Mutating a minibinder against copper resistance protein CopC

The starting design is a 92-residue minibinder that rests its third and fourth helices against loops and strands of its target, the copper resistance protein CopC from Hyphomicrobiales.

Target sequence: MERVLAACCVALLAAAGPAHAGEADVTAVDISPRADGTYRFDVTVRHADTGWDHYADRWEVVGEDGAVLATRVLAHPHVDEQPFTRSRDGVTVPPGLRTVTVRAHDSVHGFGGRAMTVVLPDR

Starting design: PNFYYFSLDDDKFIKLLKELLKLVKKRPPKNKKKIERQLTRIIRQLERNRGRRIDEELLEELIELLQMIAKMFPDDREAQQILKMLFKMLDA

On helix 3, the binder's Q67, A70 and K71 gather around W52, a tryptophan in a target loop. Q67 also touches target A75 and hydrogen-bonds to its backbone. On helix 4, binder F87 lies against target W52, A75 and H76, while binder D91 forms salt bridges with target R72 and R86. The binder's last residue, A92, makes a backbone hydrogen bond with target A75. All structures and binding effects here are computed predictions, not laboratory measurements.

Each step mutates the baseline, meaning the best design so far. Mutations always refer to the binder.

1. Q: Binder K71 lies against target W52. What does reversing its charge with K71E do? A: Predicted binding is reduced, and the starting design remains the baseline. The variant cannot be placed reliably on the target, so there are no contacts to explain the loss.

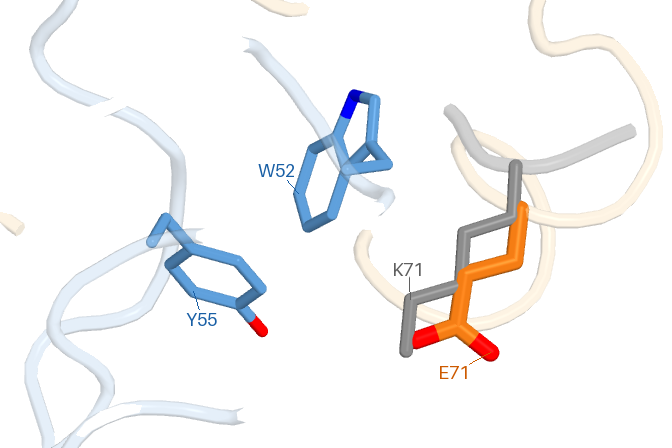
K71E beside target W52 and Y55, with the old side chain in gray, the new one in orange and target residues in blue. In every panel, a dashed line is a polar contact in that particular model; some don't hold up in repeat predictions, and the text doesn't count them.

2. Q: The ring of binder F87 touches target W52, A75 and H76. How does F87I fare? A: Predicted binding is greatly reduced, and the mutation is dropped. No dependable pose emerges. Isoleucine is still hydrophobic, but its branched shape may fit poorly where a flat ring sits.

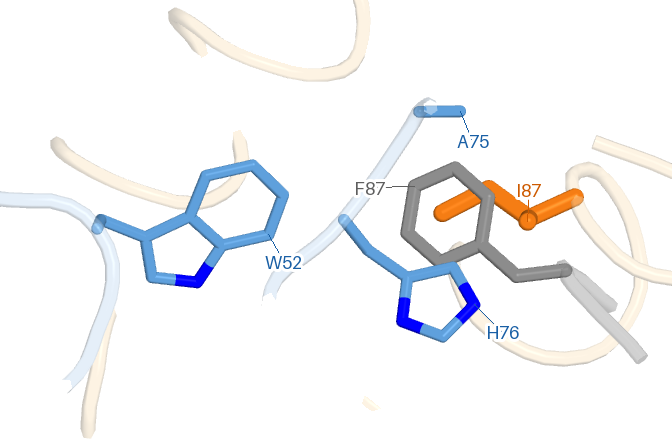
F87I with target W52, A75 and H76.

3. Q: The methyl group of binder A70 rests on target W52. What happens when A70G removes it? A: Predicted binding is improved, and A70G enters the baseline. The backbone of G70 now hydrogen-bonds to W52, as does binder Q80. Losing the methyl probably lets the tryptophan settle closer to the helix, within reach of these polar partners.

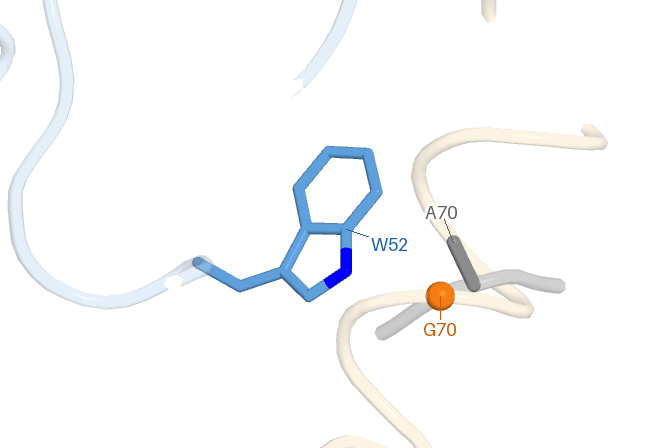
A70G next to target W52.

4. Q: Binder A92 pairs its backbone with that of target A75. What is the effect of A92V? A: The mutation reduces predicted binding, so alanine stays. Valine keeps the hydrogen bond and adds packing against A75. These contacts do not explain the loss, and they show that an added contact need not be a gain.

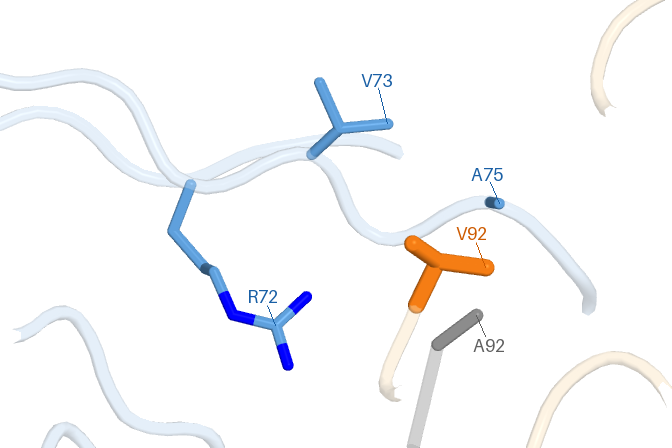
A92V near target R72, V73 and A75.

5. Q: Binder P29, in a loop, and E64, on helix 3, have no lasting target contact, while the G70 backbone bonds to target W52. What follows from P29F, E64Q and G70A together? A: Predicted binding is reduced, and none is kept. F29 and Q64 stay clear of the target, and A70 trades the hydrogen bond for packing on W52. The restored methyl is a likely cause given step 3, although the other mutations may contribute.

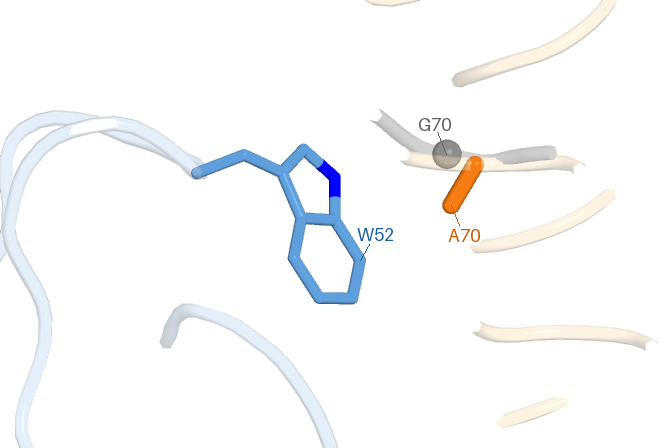
G70A beside target W52.

6. Q: Binder K71 touches target W52, binder K84 forms a salt bridge with target E81, and binder F87 meets target W52, A75 and H76. What do K71A, K84Y and F87S do together? A: Predicted binding is about unchanged, and the baseline stands. A71 still touches W52, Y84 has no stable partner, and S87 only grazes A75 and H76. The binder shifts, and its Q67 loses both the W52 contact and the hydrogen bond to A75. Binder E60 and I63 reach target R88 and V73 respectively, but binder E56 approaches the like-charged target D89. Gains and losses may cancel.

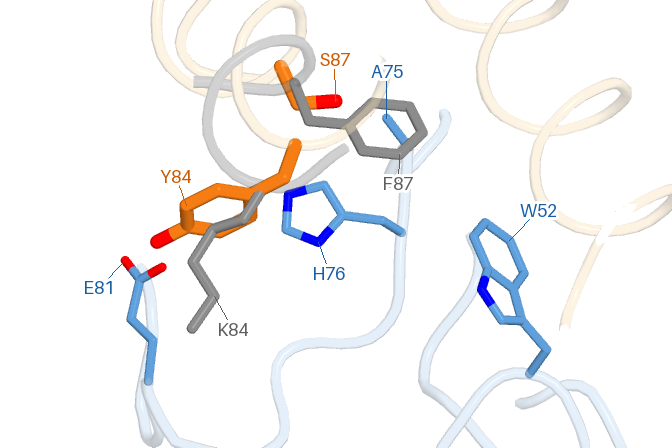
F87S and K84Y with target W52, A75, H76 and E81.

7. Q: Binder Q80 hydrogen-bonds to target W52, and the backbones of binder D91 and A92 bond to target R72 and A75. How does the combination Q80E, D91S and A92S fare? A: Predicted binding is sharply reduced, and all three are discarded. The variant has no trustworthy pose. Removing the negative charge near the target's arginines could hurt, as could adding one beside W52, but this step cannot separate the effects.

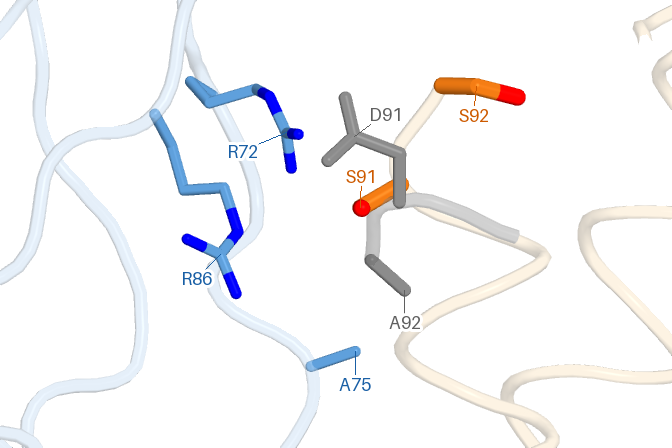
A92S and D91S with target R72, A75 and R86, the variant overlaid on the earlier design's pose.

8. Q: Binder F87 still lies against target W52, A75 and H76. What does F87L do? A: It reduces predicted binding and is not carried forward. Leucine touches only H76. It seems to keep much of the ring's bulk without reaching the other two partners.

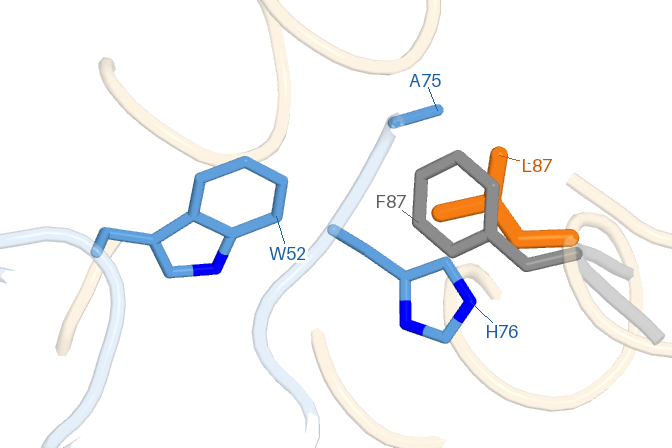
F87L among target W52, A75 and H76.

9. Q: Binder N2 brushes target R72, binder K84 pairs with target E81, and binder F87 contacts target W52, A75 and H76. What comes of N2F, K84E and F87Y? A: A large reduction in predicted binding follows, and the baseline holds. No reliable placement is found. E84 might repel E81, and the tyrosine hydroxyl might crowd the target loops, but none of the three mutations is tested alone.

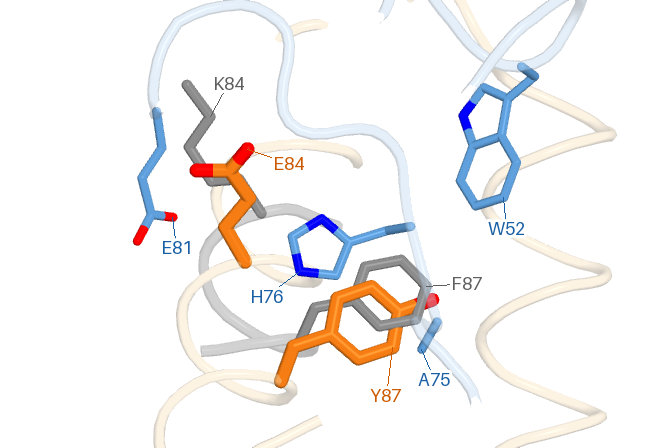
F87Y and K84E with target W52, A75, H76 and E81.

10. Q: Binder P1 and P74, both in loops, and E60, on helix 3, make no consistent contact with the target. What happens with P1N, E60Q and P74K? A: Predicted binding is improved, and all three join the baseline. N1 lightly brushes target R72 and R88, and Q60 has no stable contact. K74 lies against target W52 and forms a salt bridge with target D53. Lysine suits that pair, offering a hydrocarbon stem to the ring and a positive tip to the acid. It is a plausible source of the gain, though its share is not isolated.

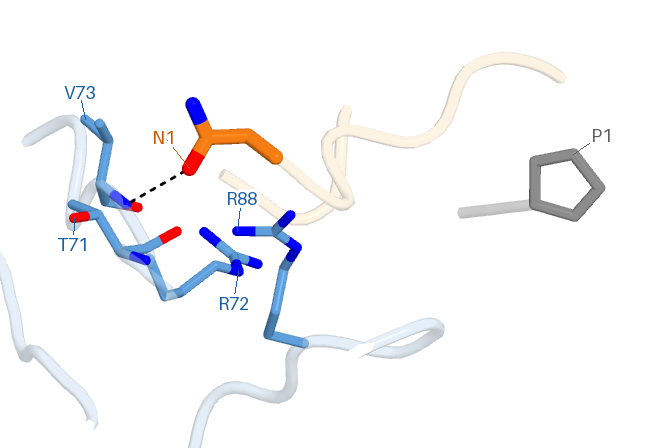
P1N near target T71, R72, V73 and R88, with the old binder overlaid on the new pose.

11. Q: Binder G70 hydrogen-bonds through its backbone to target W52. What is the effect of G70I? A: Predicted binding is greatly reduced, so glycine stays. The variant finds no convincing pose. With glycine ahead of alanine and isoleucine faring so poorly, W52 probably needs the space that a side chain here would fill.

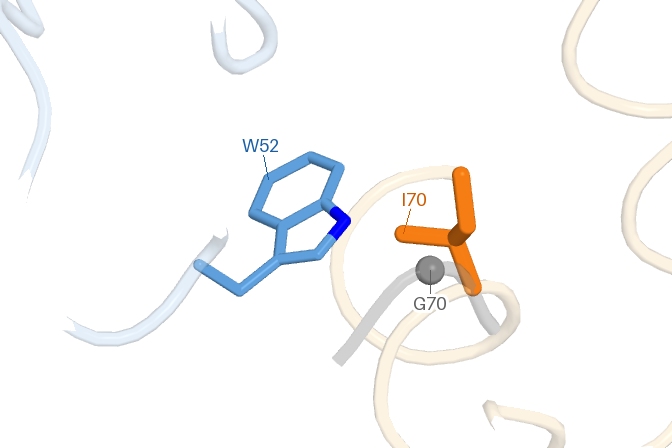
G70I next to target W52.

12. Q: Binder Q67 touches target W52 and A75 and bonds to the A75 backbone. How does Q67H fare? A: The mutation strongly reduces predicted binding and is dropped. Histidine retains the W52 contact and the hydrogen bond but loses packing on A75, while binder N2 gains a hydrogen bond to target R88. A rigid ring may fit less well than flexible glutamine, though these modest changes hardly explain so large a loss.

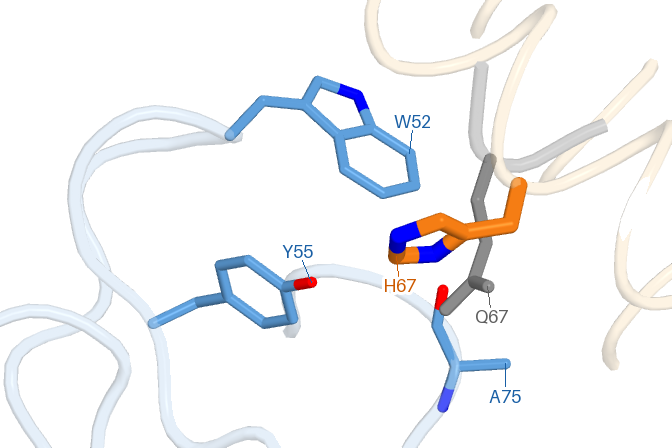
Q67H with target W52, Y55 and A75.

13. Q: Binder N2 skims target R72, R88 and D89. What does lengthening it with N2Q do? A: Predicted binding is essentially unchanged, and the baseline keeps asparagine. Q2 makes no persistent contact, which suggests that those glancing touches contribute little.

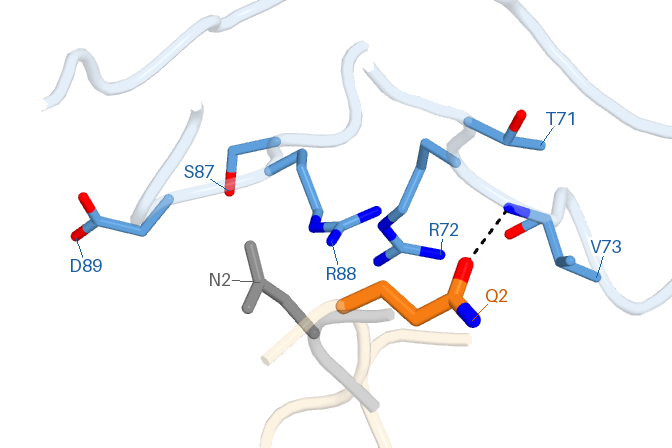
N2Q near target T71, R72, V73, S87, R88 and D89.

14. Q: Binder F87 continues to rest on target W52, A75 and H76. What does F87S do on its own? A: Predicted binding is improved, and this variant becomes the baseline. Serine scarcely reaches A75 and H76, and the binder shifts, as in step 6. Binder Q67 gives up its W52 contact and its hydrogen bond to A75, and binder G70 loses its bond to W52. In exchange, binder E56 touches target D89 and bonds to its backbone, and binder Q60 lies against target R88. A small side chain may free helix 3 to settle along the target's strands, which the bulkier isoleucine and leucine may not allow, although those are tested on earlier baselines.

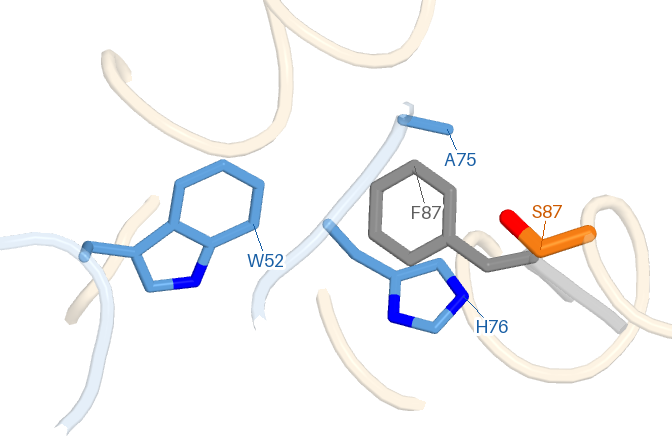
F87S with target W52, A75 and H76.

15. Q: Binder E56 and Q60 now engage target D89 and R88, while binder K74 meets target W52 and D53. What results from E56D, Q60V and K74L? A: Predicted binding is reduced by a wide margin, and none is retained. The pose becomes uncertain. Aspartate has less reach, valine is less suited to a helix, and leucine cannot form a salt bridge, so any or all could be responsible.

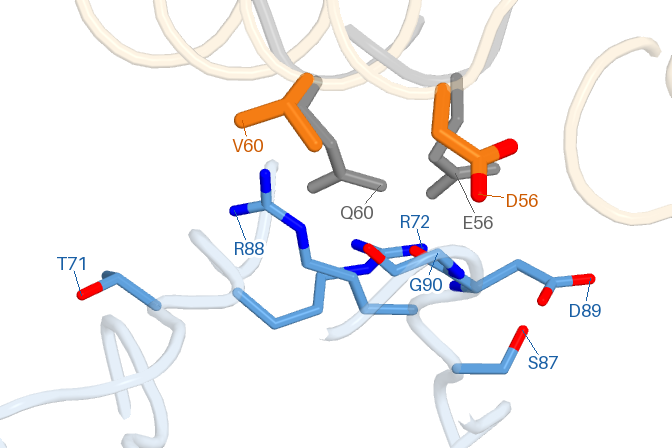
E56D and Q60V with target T71, R72, S87, R88, D89 and G90, the variant overlaid on the earlier design's pose.

16. Q: Binder I63 sits against target V73 and A75. How does I63L compare? A: Predicted binding is roughly unchanged, and isoleucine stays. Leucine keeps both contacts and adds target R72. Binder Q60 also reaches R72 and bonds to the V73 backbone, and binder E56 swaps its bond to target D89 for a salt bridge with target R88. Binder E64 and D91, however, lose their links to target V73 and R86. The two arrangements appear to be of similar worth.

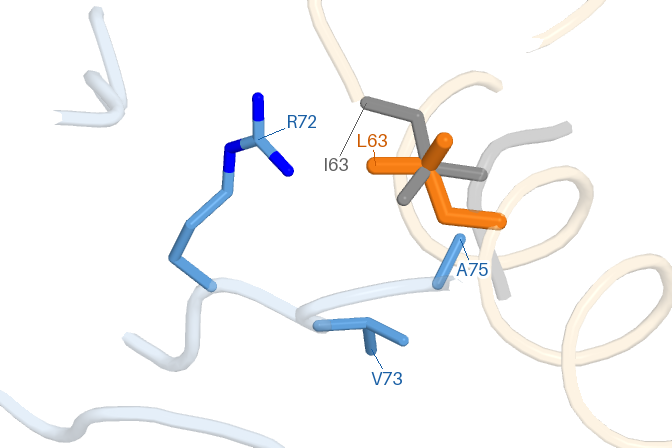
I63L against target R72, V73 and A75.

17. Q: Binder K71 still touches target W52. What happens with K71D? A: The mutation leaves predicted binding about unchanged and is not adopted. Aspartate also touches W52, while binder D91 loses its salt bridge to target R86. Negative charge is apparently tolerated here, so the loss in step 1 may reflect that earlier design or the length of glutamate.

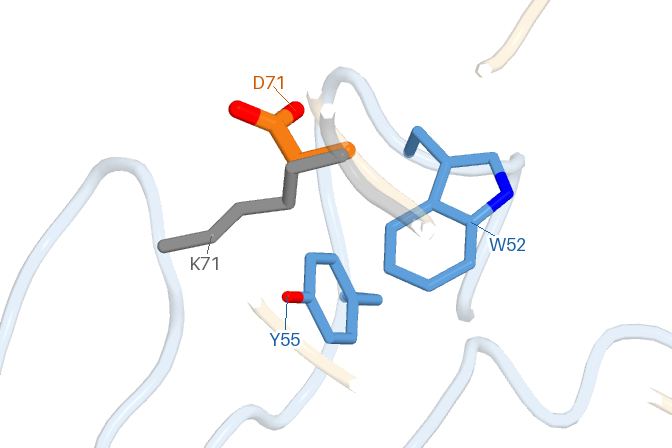
K71D beside target W52 and Y55.

18. Q: What if K71Y replaces the same lysine, lying on target W52, with an aromatic ring? A: Again predicted binding is nearly unchanged, and lysine remains. Tyrosine touches W52 too, suggesting that this contact accepts quite different side chains in the present pose.

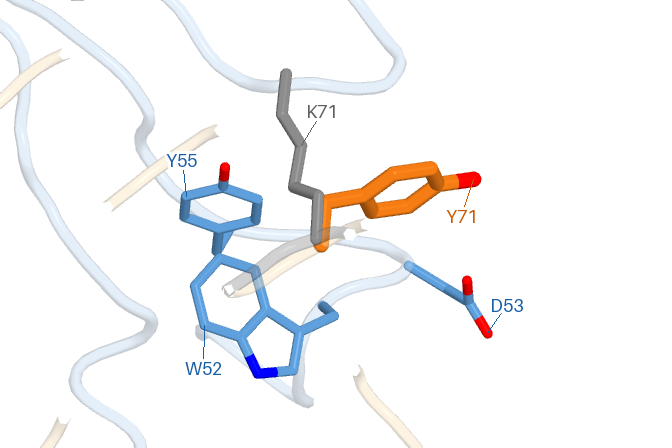
K71Y with target W52, D53 and Y55.

The best design overall carries P1N, E60Q, A70G, P74K and F87S, and its predicted binding is greatly improved over the start, with a confidently modelled interface.

Final design: NNFYYFSLDDDKFIKLLKELLKLVKKRPPKNKKKIERQLTRIIRQLERNRGRRIDEELLQELIELLQMIGKMFKDDREAQQILKMLSKMLDA

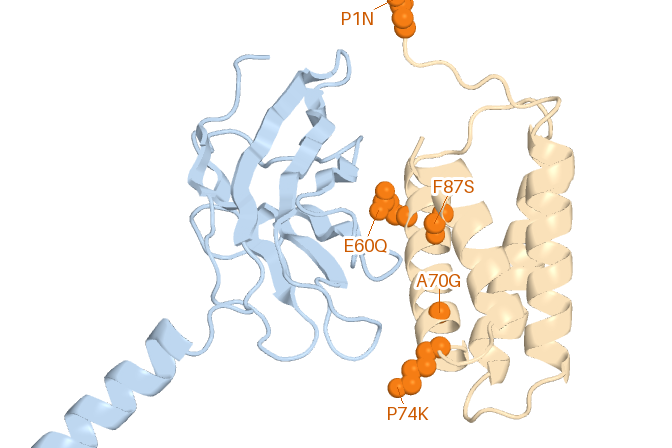
The whole final complex, with the target in pale blue, the binder in pale orange and side chains that differ from the start as orange spheres.

The predictions favor a binder that surrounds target W52 while leaving it room. That means glycine at binder position 70, with K71, K74 and Q80 against the ring. Q80 adds a hydrogen bond to W52, and the long, positive K74 also pairs with target D53. Position 71 is permissive in the final pose.

Helix 3 carries most of the remaining interface. Glutamine is favored over histidine at position 67, where it hydrogen-bonds to target Y55 and the backbones of target D57 and L74, and touches target V73 and A75. Position 63 covers that same hydrophobic pair with either isoleucine or leucine, and binder E64 also touches V73. Long polar or acidic side chains suit the neighboring charged patch: binder E56 bonds to the backbone of target D89, while binder E57 and Q60 meet target R88 through a salt bridge and packing. On helix 4, the predictions favor a small serine at position 87, and the acidic D91 pairs with target R86.

The predictions argue against bulk at binder position 70, histidine at 67, isoleucine or leucine at 87, and valine at 92. They also disfavor the combined replacements tried at 56, 60 and 74, at 80, 91 and 92, and at 2, 84 and 87, though no single mutation in those groups can be blamed.